The target is a glyoxalase from Fluviicola.

Target sequence: MMRSSLLPEIFFDESVDSSGLELFQNQHLRAILKYQNDYLNLLVLDCCKQMNPNLSNLPQKERNRFIRQTIQNNQALRNQCVGLIVSFLELDQFTWYLNHKTDCNKRILQMVEKRVLKD

Starting minibinder sequence: MLEEKKKELKRLEEILEQAEKRKKKFQQLSEVAKENGQEEAYNQAFSGLMSLMIDVMAMISKVKEEIEELES

Here is the predicted structure of the unmutated complex.
């Protein structure tokens, strides 16, 4: 069966469910986010500290809730995180991103949140 | 603390340098976005990268001022 040669380019819409996004995440986004881990943490935590200078003194659960809420509520921060990550996509990856932007942005931000909220 | 501020400055400068390199590569993707009818998505992502660079430059300026105050 020659299914593997047909997967991404011929049957582009075959994986339009959540598994297509999971595959994109595992193949491309994880590596980019791992590479950018230190910068993402700096960016997000600096934004959070500006809004709450006492952030480092909060209990971990309360700190994590504040960071999560800040990412969720601050559109400028979200755009910055997305812009940074998407800028690392290659041409074919970027084309896929453009066709799945809404779900992909949501997933990117979930992944950023997970990396910043280290318990 | 002076040493912590100098480390912060170095990290911020590395972020800006990296963002400037990614900006150039990202601009090359403009034609792909136009060809796919997705120029709005490209503009939104690029605007995010530019916003990051502006904020980082402001953070650099502030940290430099703080270092000068600590050294005086």
């Amino acid at each position: 069966m020659m299914r593997s040669s047909l997967l991404p380019e011929i049957f582009f819409d075959e994986s339009v469910d959540s598994s297509g996004l999971e595959l994109f995440q595992n193949q491309h986004l994880r590596a980019i986010l791992k590479y950018q881990n230190d910068y993402l943490n700096l960016l997000v935590l600096d934004c959070c500290k500006q809004m709450n200078p006492n952030l480092s003194n909060l209990p971990q659960k309360e700190r994590n809730r504040f960071i999560r809420q800040t990412i969720q509520n601050n559109q400028a921060l979200r755009n910055q995180c997305v812009g940074l990550i998407v800028s690392f996509l290659e041409l074919d990856q970027f084309t896929w991103y453009l066709n799945h932007k809404t779900d992909c942005n949501k997933r990117i931000l979930q992944m950023v949140e997970k990396r910043v909220l280290k318990d | 603390m002076l040493e912590e501020k100098k480390k912060e400055l170095k990290r911020l400068e590395e972020i800006l340098e990296q963002a400037e390199k990614r900006k150039k590569k990202f601009q090359q993707l403009s034609e792909v976005a136009k060809e796919n009818g997705q120029e709005e998505a490209y503009n939104q992502a690029f605007s995010g990268l530019m916003s990051l660079m502006i904020d980082v430059m402001a953070m650099i300026s502030k940290v430099k001022e703080e270092i000068e105050e600590l050294e005086s």

All structures and outcomes here are computational predictions, not measurements.

## Trial 1: Gln44 to Ile

The binder's Gln44, on helix 2, only grazes target Lys101. With Ile there, the predicted interaction is essentially unaffected, so the starting design remains the current lead. Ile44 brushes target Asn79 instead, apparently trading one marginal contact for another.

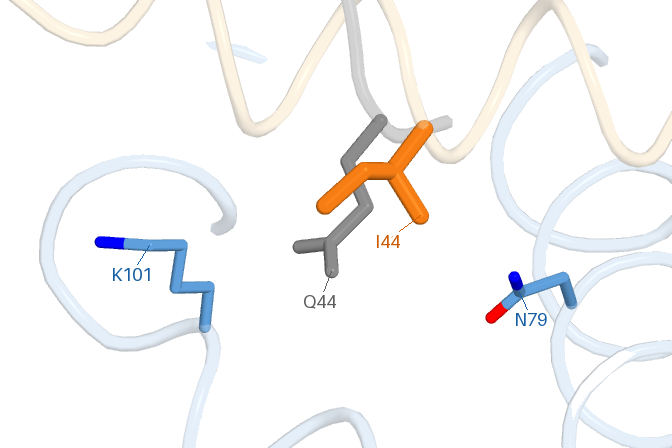
Gln44 to Ile, with the old side chain gray, the new one orange, and target Asn79 and Lys101 blue. Only one of the repeated predictions is pictured each time, with dashes for its possible hydrogen bonds; some don't hold up in repeat predictions, and the text doesn't count them.

## Trial 2: Arg22 to Ile, Leu29 to Val, Asp55 to Asn

On helix 1, Arg22 lies against target Ser87 and Phe88, hydrogen-bonding to the Ser87 backbone, while Leu29 rests on target Leu91 and Phe94. On helix 2, Asp55 hydrogen-bonds to target Gln80. These replacements make predicted binding weaker. The variant cannot be placed reliably on the target, leaving the cause open.

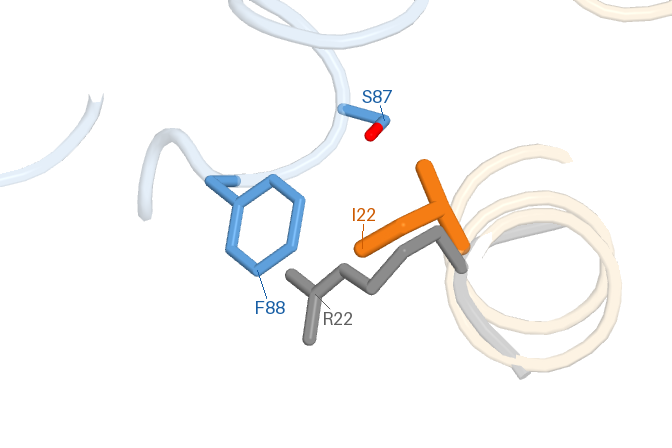
Arg22 to Ile, overlaid on the earlier design's pose beside target Ser87 and Phe88.

## Trial 3: Ala19 to Glu

Ala19, on helix 1, has no consistent target contact. With Glu, the binder likely ranks above the current lead, and it takes that place. Glu19 packs against target Tyr39 and hydrogen-bonds to it, although binder Leu12 loses target Leu42. The longer, polar side chain probably reaches a partner that alanine cannot.

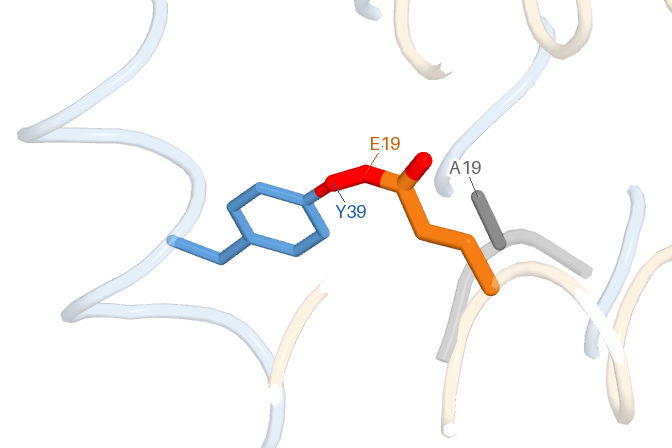
Ala19 to Glu beside target Tyr39.

## Trial 4: Leu29 to Ile, Gln38 to Asn

Leu29 covers target Leu91 and Phe94, and Gln38, on helix 2, meets target Leu98. Under these replacements, the interface is predicted to become far weaker. No dependable binding geometry emerges. Isoleucine's branching near the backbone or asparagine's shorter reach could spoil the fit.

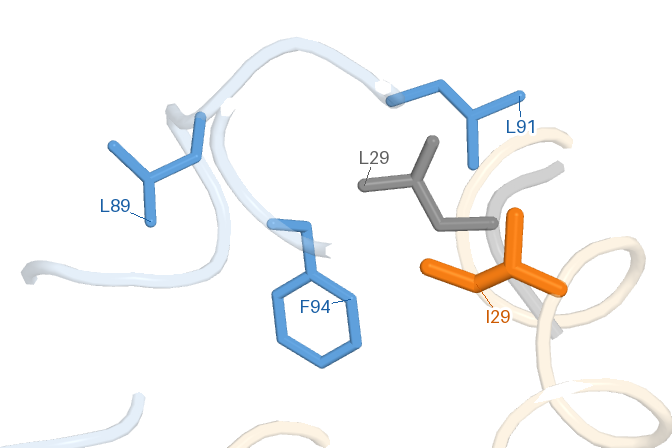
Leu29 to Ile near target Leu89, Leu91 and Phe94.

## Trial 5: Ser51 to His, Asp55 to Asn

Both original residues hydrogen-bond to target Gln80 from helix 2. The variant's predicted interaction with the target suffers. His51 still rests on Gln80 and Asn55 skims it, but both bonds disappear, along with some contacts elsewhere. This suggests that the glutamine's amide needs well-aligned polar partners.

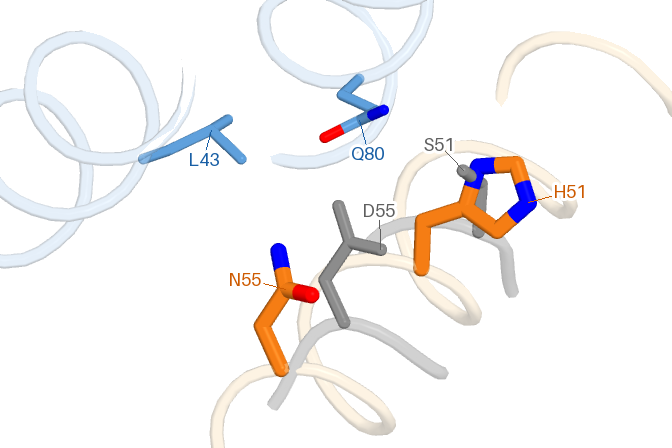
Ser51 to His and Asp55 to Asn near target Leu43 and Gln80.

## Trial 6: Phe26 to Trp, Val56 to Trp

Phe26, on helix 1, nestles among target Val86, Ser87 and Phe94, while Val56, on helix 2, touches target Tyr39. The replacements make predicted binding far weaker. The complex has no trustworthy arrangement, perhaps because one or both indole rings are too bulky.

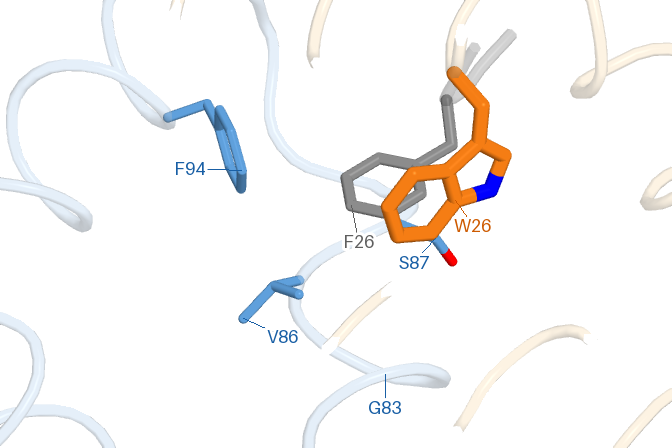
Phe26 to Trp among target Gly83, Val86, Ser87 and Phe94.

## Trial 7: Phe26 to Ala

Here Phe26, with the same target contacts, changes alone. With Ala, the binder likely ranks far below the current lead. Its position becomes uncertain, suggesting that the phenyl ring is a hydrophobic anchor whose space a methyl group cannot fill.

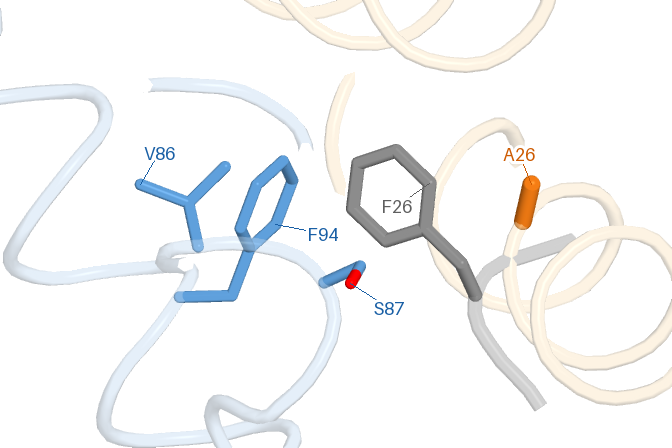
Phe26 to Ala among target Val86, Ser87 and Phe94.

## Trial 8: Ala33 to Asp, Ala45 to Asn, Leu52 to Gly

Ala33, on helix 1, grazes target Phe94 and Leu98. On helix 2, Ala45 skims target Gly83 and Val86, and Leu52 presses on target Tyr39, Leu43 and Leu84. Under these replacements, the modelled interface becomes far weaker. No reliable complex results. Each is a plausible cause: Asp and Asn put polar groups beside nonpolar surface, while Gly removes packing and tends to loosen helices.

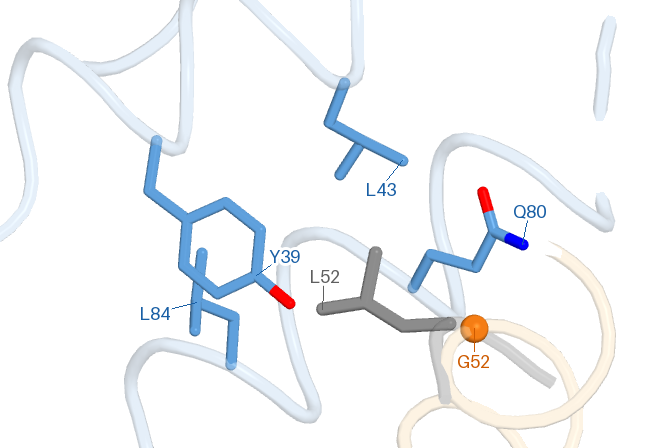
Leu52 to Gly, overlaid on the earlier design's pose near target Tyr39, Leu43, Gln80 and Leu84.

## Trial 9: Ala45 to Pro

Ala45 lightly touches target Gly83 and Val86. The predicted interaction suffers with Pro. The new ring packs against Val86 and nearby binder residues gain hydrogen bonds, so contacts explain little. Proline lacks a backbone amide hydrogen and may strain helix 2.

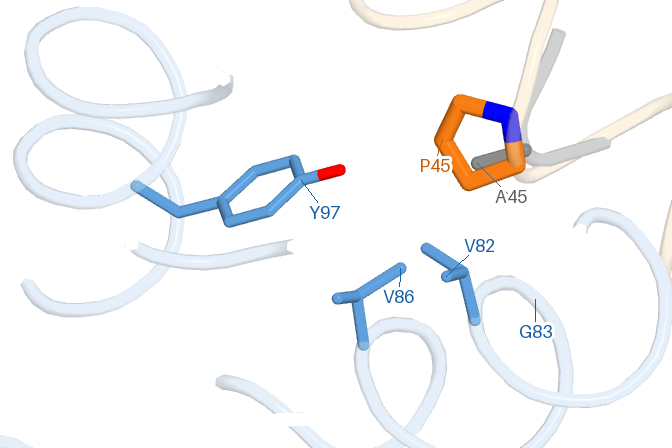
Ala45 to Pro near target Val82, Gly83, Val86 and Tyr97.

## Trial 10: Arg22 to Met

In the current lead, Arg22 lies against target Ser87 and Phe88. Met makes predicted binding weaker. It keeps both contacts, so they do not explain the result, though the site may prefer a polar side chain.

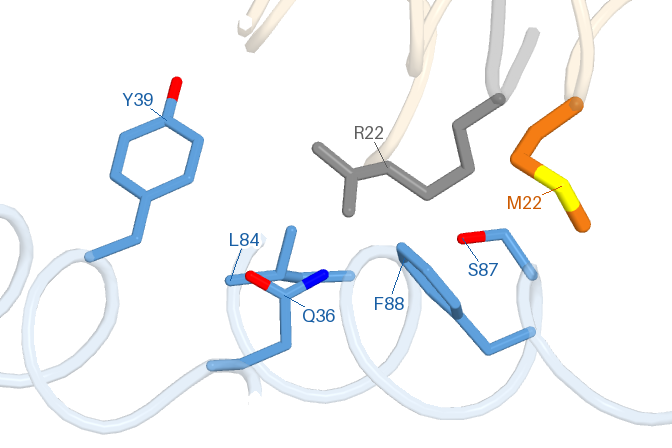
Arg22 to Met near target Gln36, Tyr39, Leu84, Ser87 and Phe88.

## Trial 11: Val32 to Thr, Gln44 to His

Val32, on helix 1, sits against target Leu91 and Thr95, and Gln44 now hydrogen-bonds to target Asn79. With these replacements, the binder likely ranks far below the current lead. Its placement is too uncertain to assign contacts. A hydroxyl beside Leu91 or a disrupted Asn79 bond could be responsible.

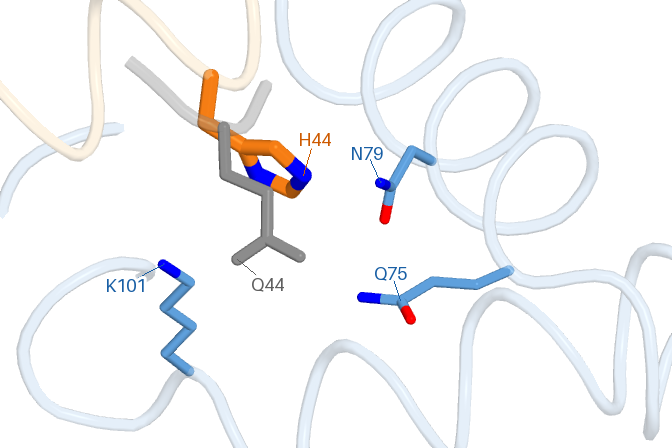
Gln44 to His near target Gln75, Asn79 and Lys101.

## Trial 12: Ile15 to Tyr, Ser51 to Tyr

Ile15, on helix 1, leans on target Tyr39, and Ser51 hydrogen-bonds to target Gln80. Under this pair, the interface is expected to weaken. Tyr15 retains the packing and adds a hydrogen bond to target Gln36, whereas Tyr51 touches Gln80 without bonding. Position 51 is thus the likelier cause, though it is not isolated.

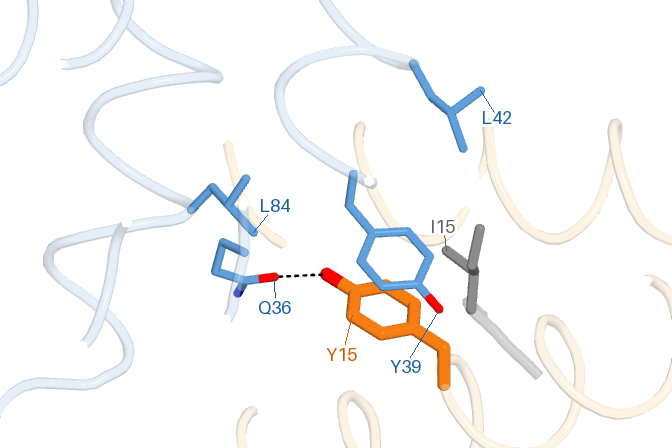
Ile15 to Tyr near target Gln36, Tyr39, Leu42 and Leu84.

## Trial 13: Glu19 to Arg, Arg22 to Met, Gln38 to Lys

Glu19 hydrogen-bonds to target Tyr39, Arg22 meets target Ser87 and Phe88, and Gln38 touches target Leu98. The variant's computed interaction suffers. Met22 and Lys38 preserve the packing, but Arg19 finds no steady partner, and binder Phe26 loses target Val86 and Phe94. These losses may matter, although Met22 was already unfavorable alone.

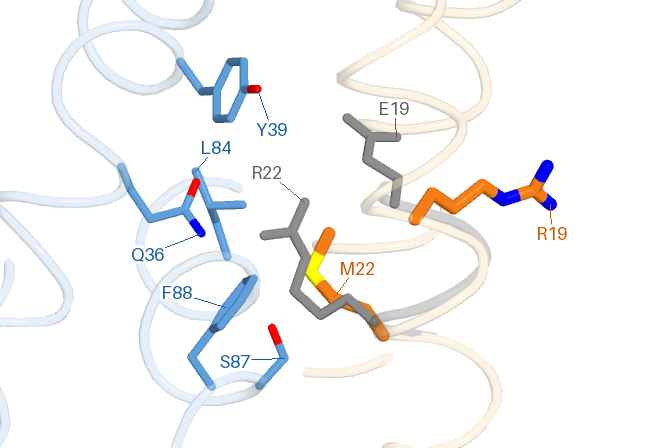
Glu19 to Arg and Arg22 to Met near target Tyr39, Ser87 and Phe88.

## Trial 14: Ile15 to Val, Gly48 to Asp

Ile15 contacts target Tyr39, while Gly48, on helix 2, just reaches target Asn79 and Gln80. The replacements make predicted binding far weaker. The binder finds no convincing placement. Valine may offer too little surface, or aspartate may force a charge into a tight space.

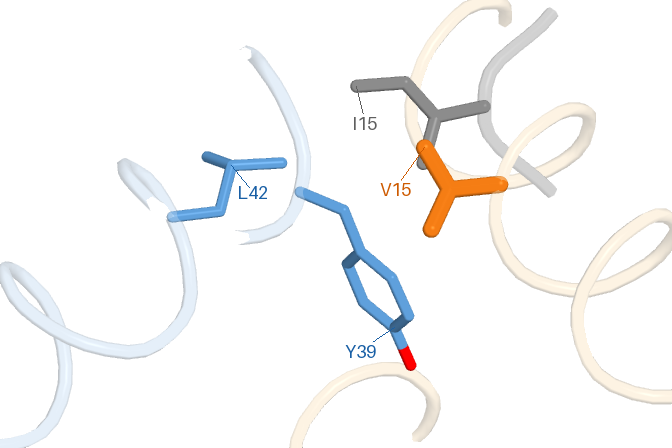
Ile15 to Val beside target Tyr39 and Leu42.

## Trial 15: Ile15 to Phe, Lys62 to Arg

Ile15 rests on target Tyr39, and Lys62, on helix 2, has no stable target partner. With Phe and Arg, the binder likely ranks far above the current lead, and both replacements are carried forward. Phe15 spans target Tyr39 and Leu84, Arg62 forms a salt bridge with target Asp46, and binder Gln18 gains contacts with target Gln36 and Tyr39. Broader hydrophobic packing and charge pairing may both contribute.

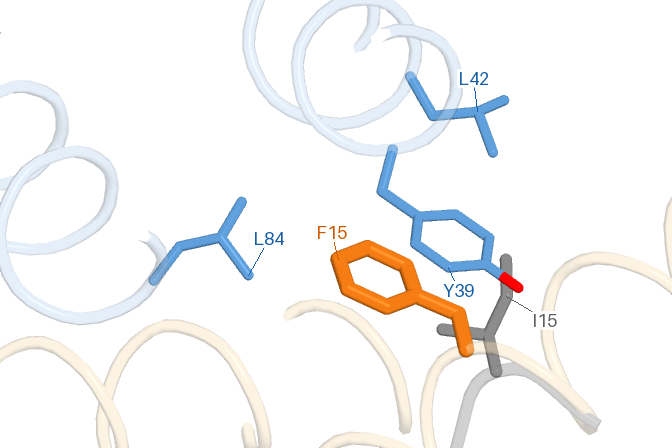
Ile15 to Phe near target Tyr39, Leu42 and Leu84.

## Trial 16: Arg22 to Asn, Leu29 to Tyr, Asn36 to Met

Along helix 1, Arg22 bonds to the target's Ser87 backbone and touches Phe88, Leu29 covers target Leu91 and Phe94, and Asn36 grazes target Thr95. Under these replacements, the modelled interface strengthens, and the variant becomes the current lead.

Asn22 keeps arginine's contacts and adds a hydrogen bond to the Ser87 side chain. Tyr29 extends the packing to target Glu90 and bonds to the target backbone at Leu89 and Leu91. Met36 lies across target Thr95 and Leu98. Fuller coverage of this loop and helix probably helps, but no single replacement can be credited.

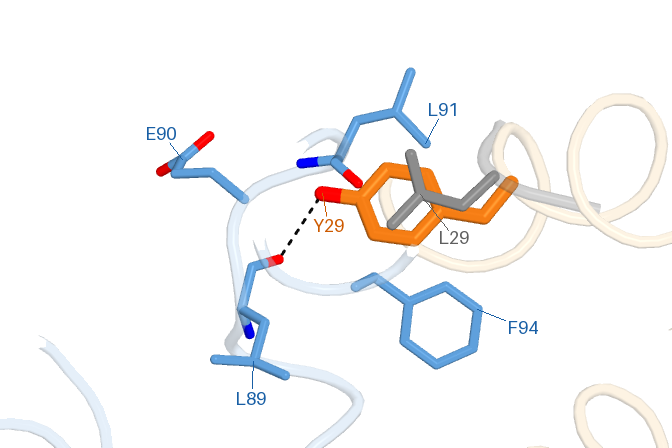
Leu29 to Tyr near target Leu89, Glu90, Leu91 and Phe94.

## Trial 17: Tyr29 to Phe

This replacement removes the hydroxyl from Tyr29, which bonds to the target backbone at Leu89 and Leu91. The predicted interaction is essentially unaffected, and the current lead stays. Phe29 loses those bonds but still covers target Glu90, Leu91 and Phe94, suggesting that the ring matters more than the hydroxyl.

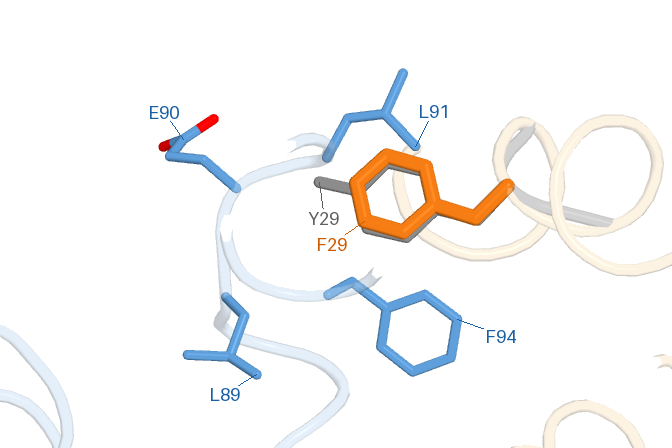
Tyr29 to Phe near target Leu89, Glu90, Leu91 and Phe94.

## The final design

The best design comes from trial 16 and carries Ile15 to Phe, Ala19 to Glu, Arg22 to Asn, Leu29 to Tyr, Asn36 to Met and Lys62 to Arg. Its interface is confidently modelled, and its predicted binding is far better than that of the starting design.

Final sequence: MLEEKKKELKRLEEFLEQEEKNKKKFQQYSEVAKEMGQEEAYNQAFSGLMSLMIDVMAMISRVKEEIEELES

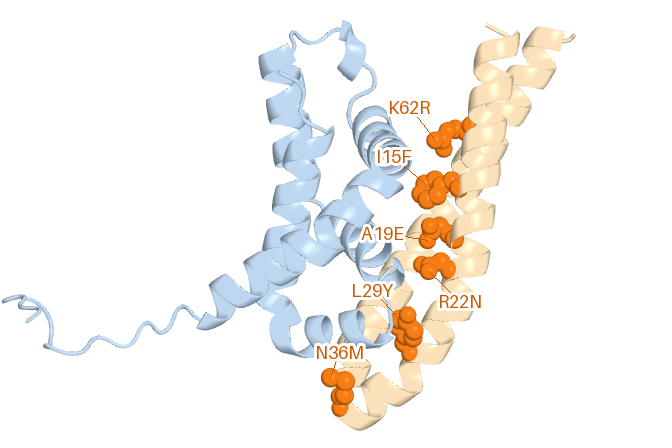
The final complex, with the target pale blue, the binder pale orange, and side chains that differ from the start as orange spheres.

## What this target wants

On binder helix 1, the predictions favor aromatic packing: Phe15 against target Tyr39 and Leu84, Phe26 against target Ser87 and Phe94, and Tyr or Phe at 29 over target Leu91 and Phe94. They also favor a polar residue at 22 beside target Ser87, with nonpolar Val32 and Met36 along target Leu91, Thr95 and Leu98. Glu19 helps when introduced, although its contact with target Tyr39 is absent from the final model.

On helix 2, they favor Ser51 and Asp55 as hydrogen-bond partners for target Gln80, hydrophobic Leu52 against target Leu43 and Leu84, and Arg62 opposite target Asp46. Many of these preferences rest on combined replacements and remain tentative.

The predictions argue most directly against Ala at binder position 26, Met at 22 and Pro at 45. Combined trials also caution against rings at 51, tryptophans at 26 and 56, Val or Ile at 29, Asp at 33 or 48, and Gly at 52.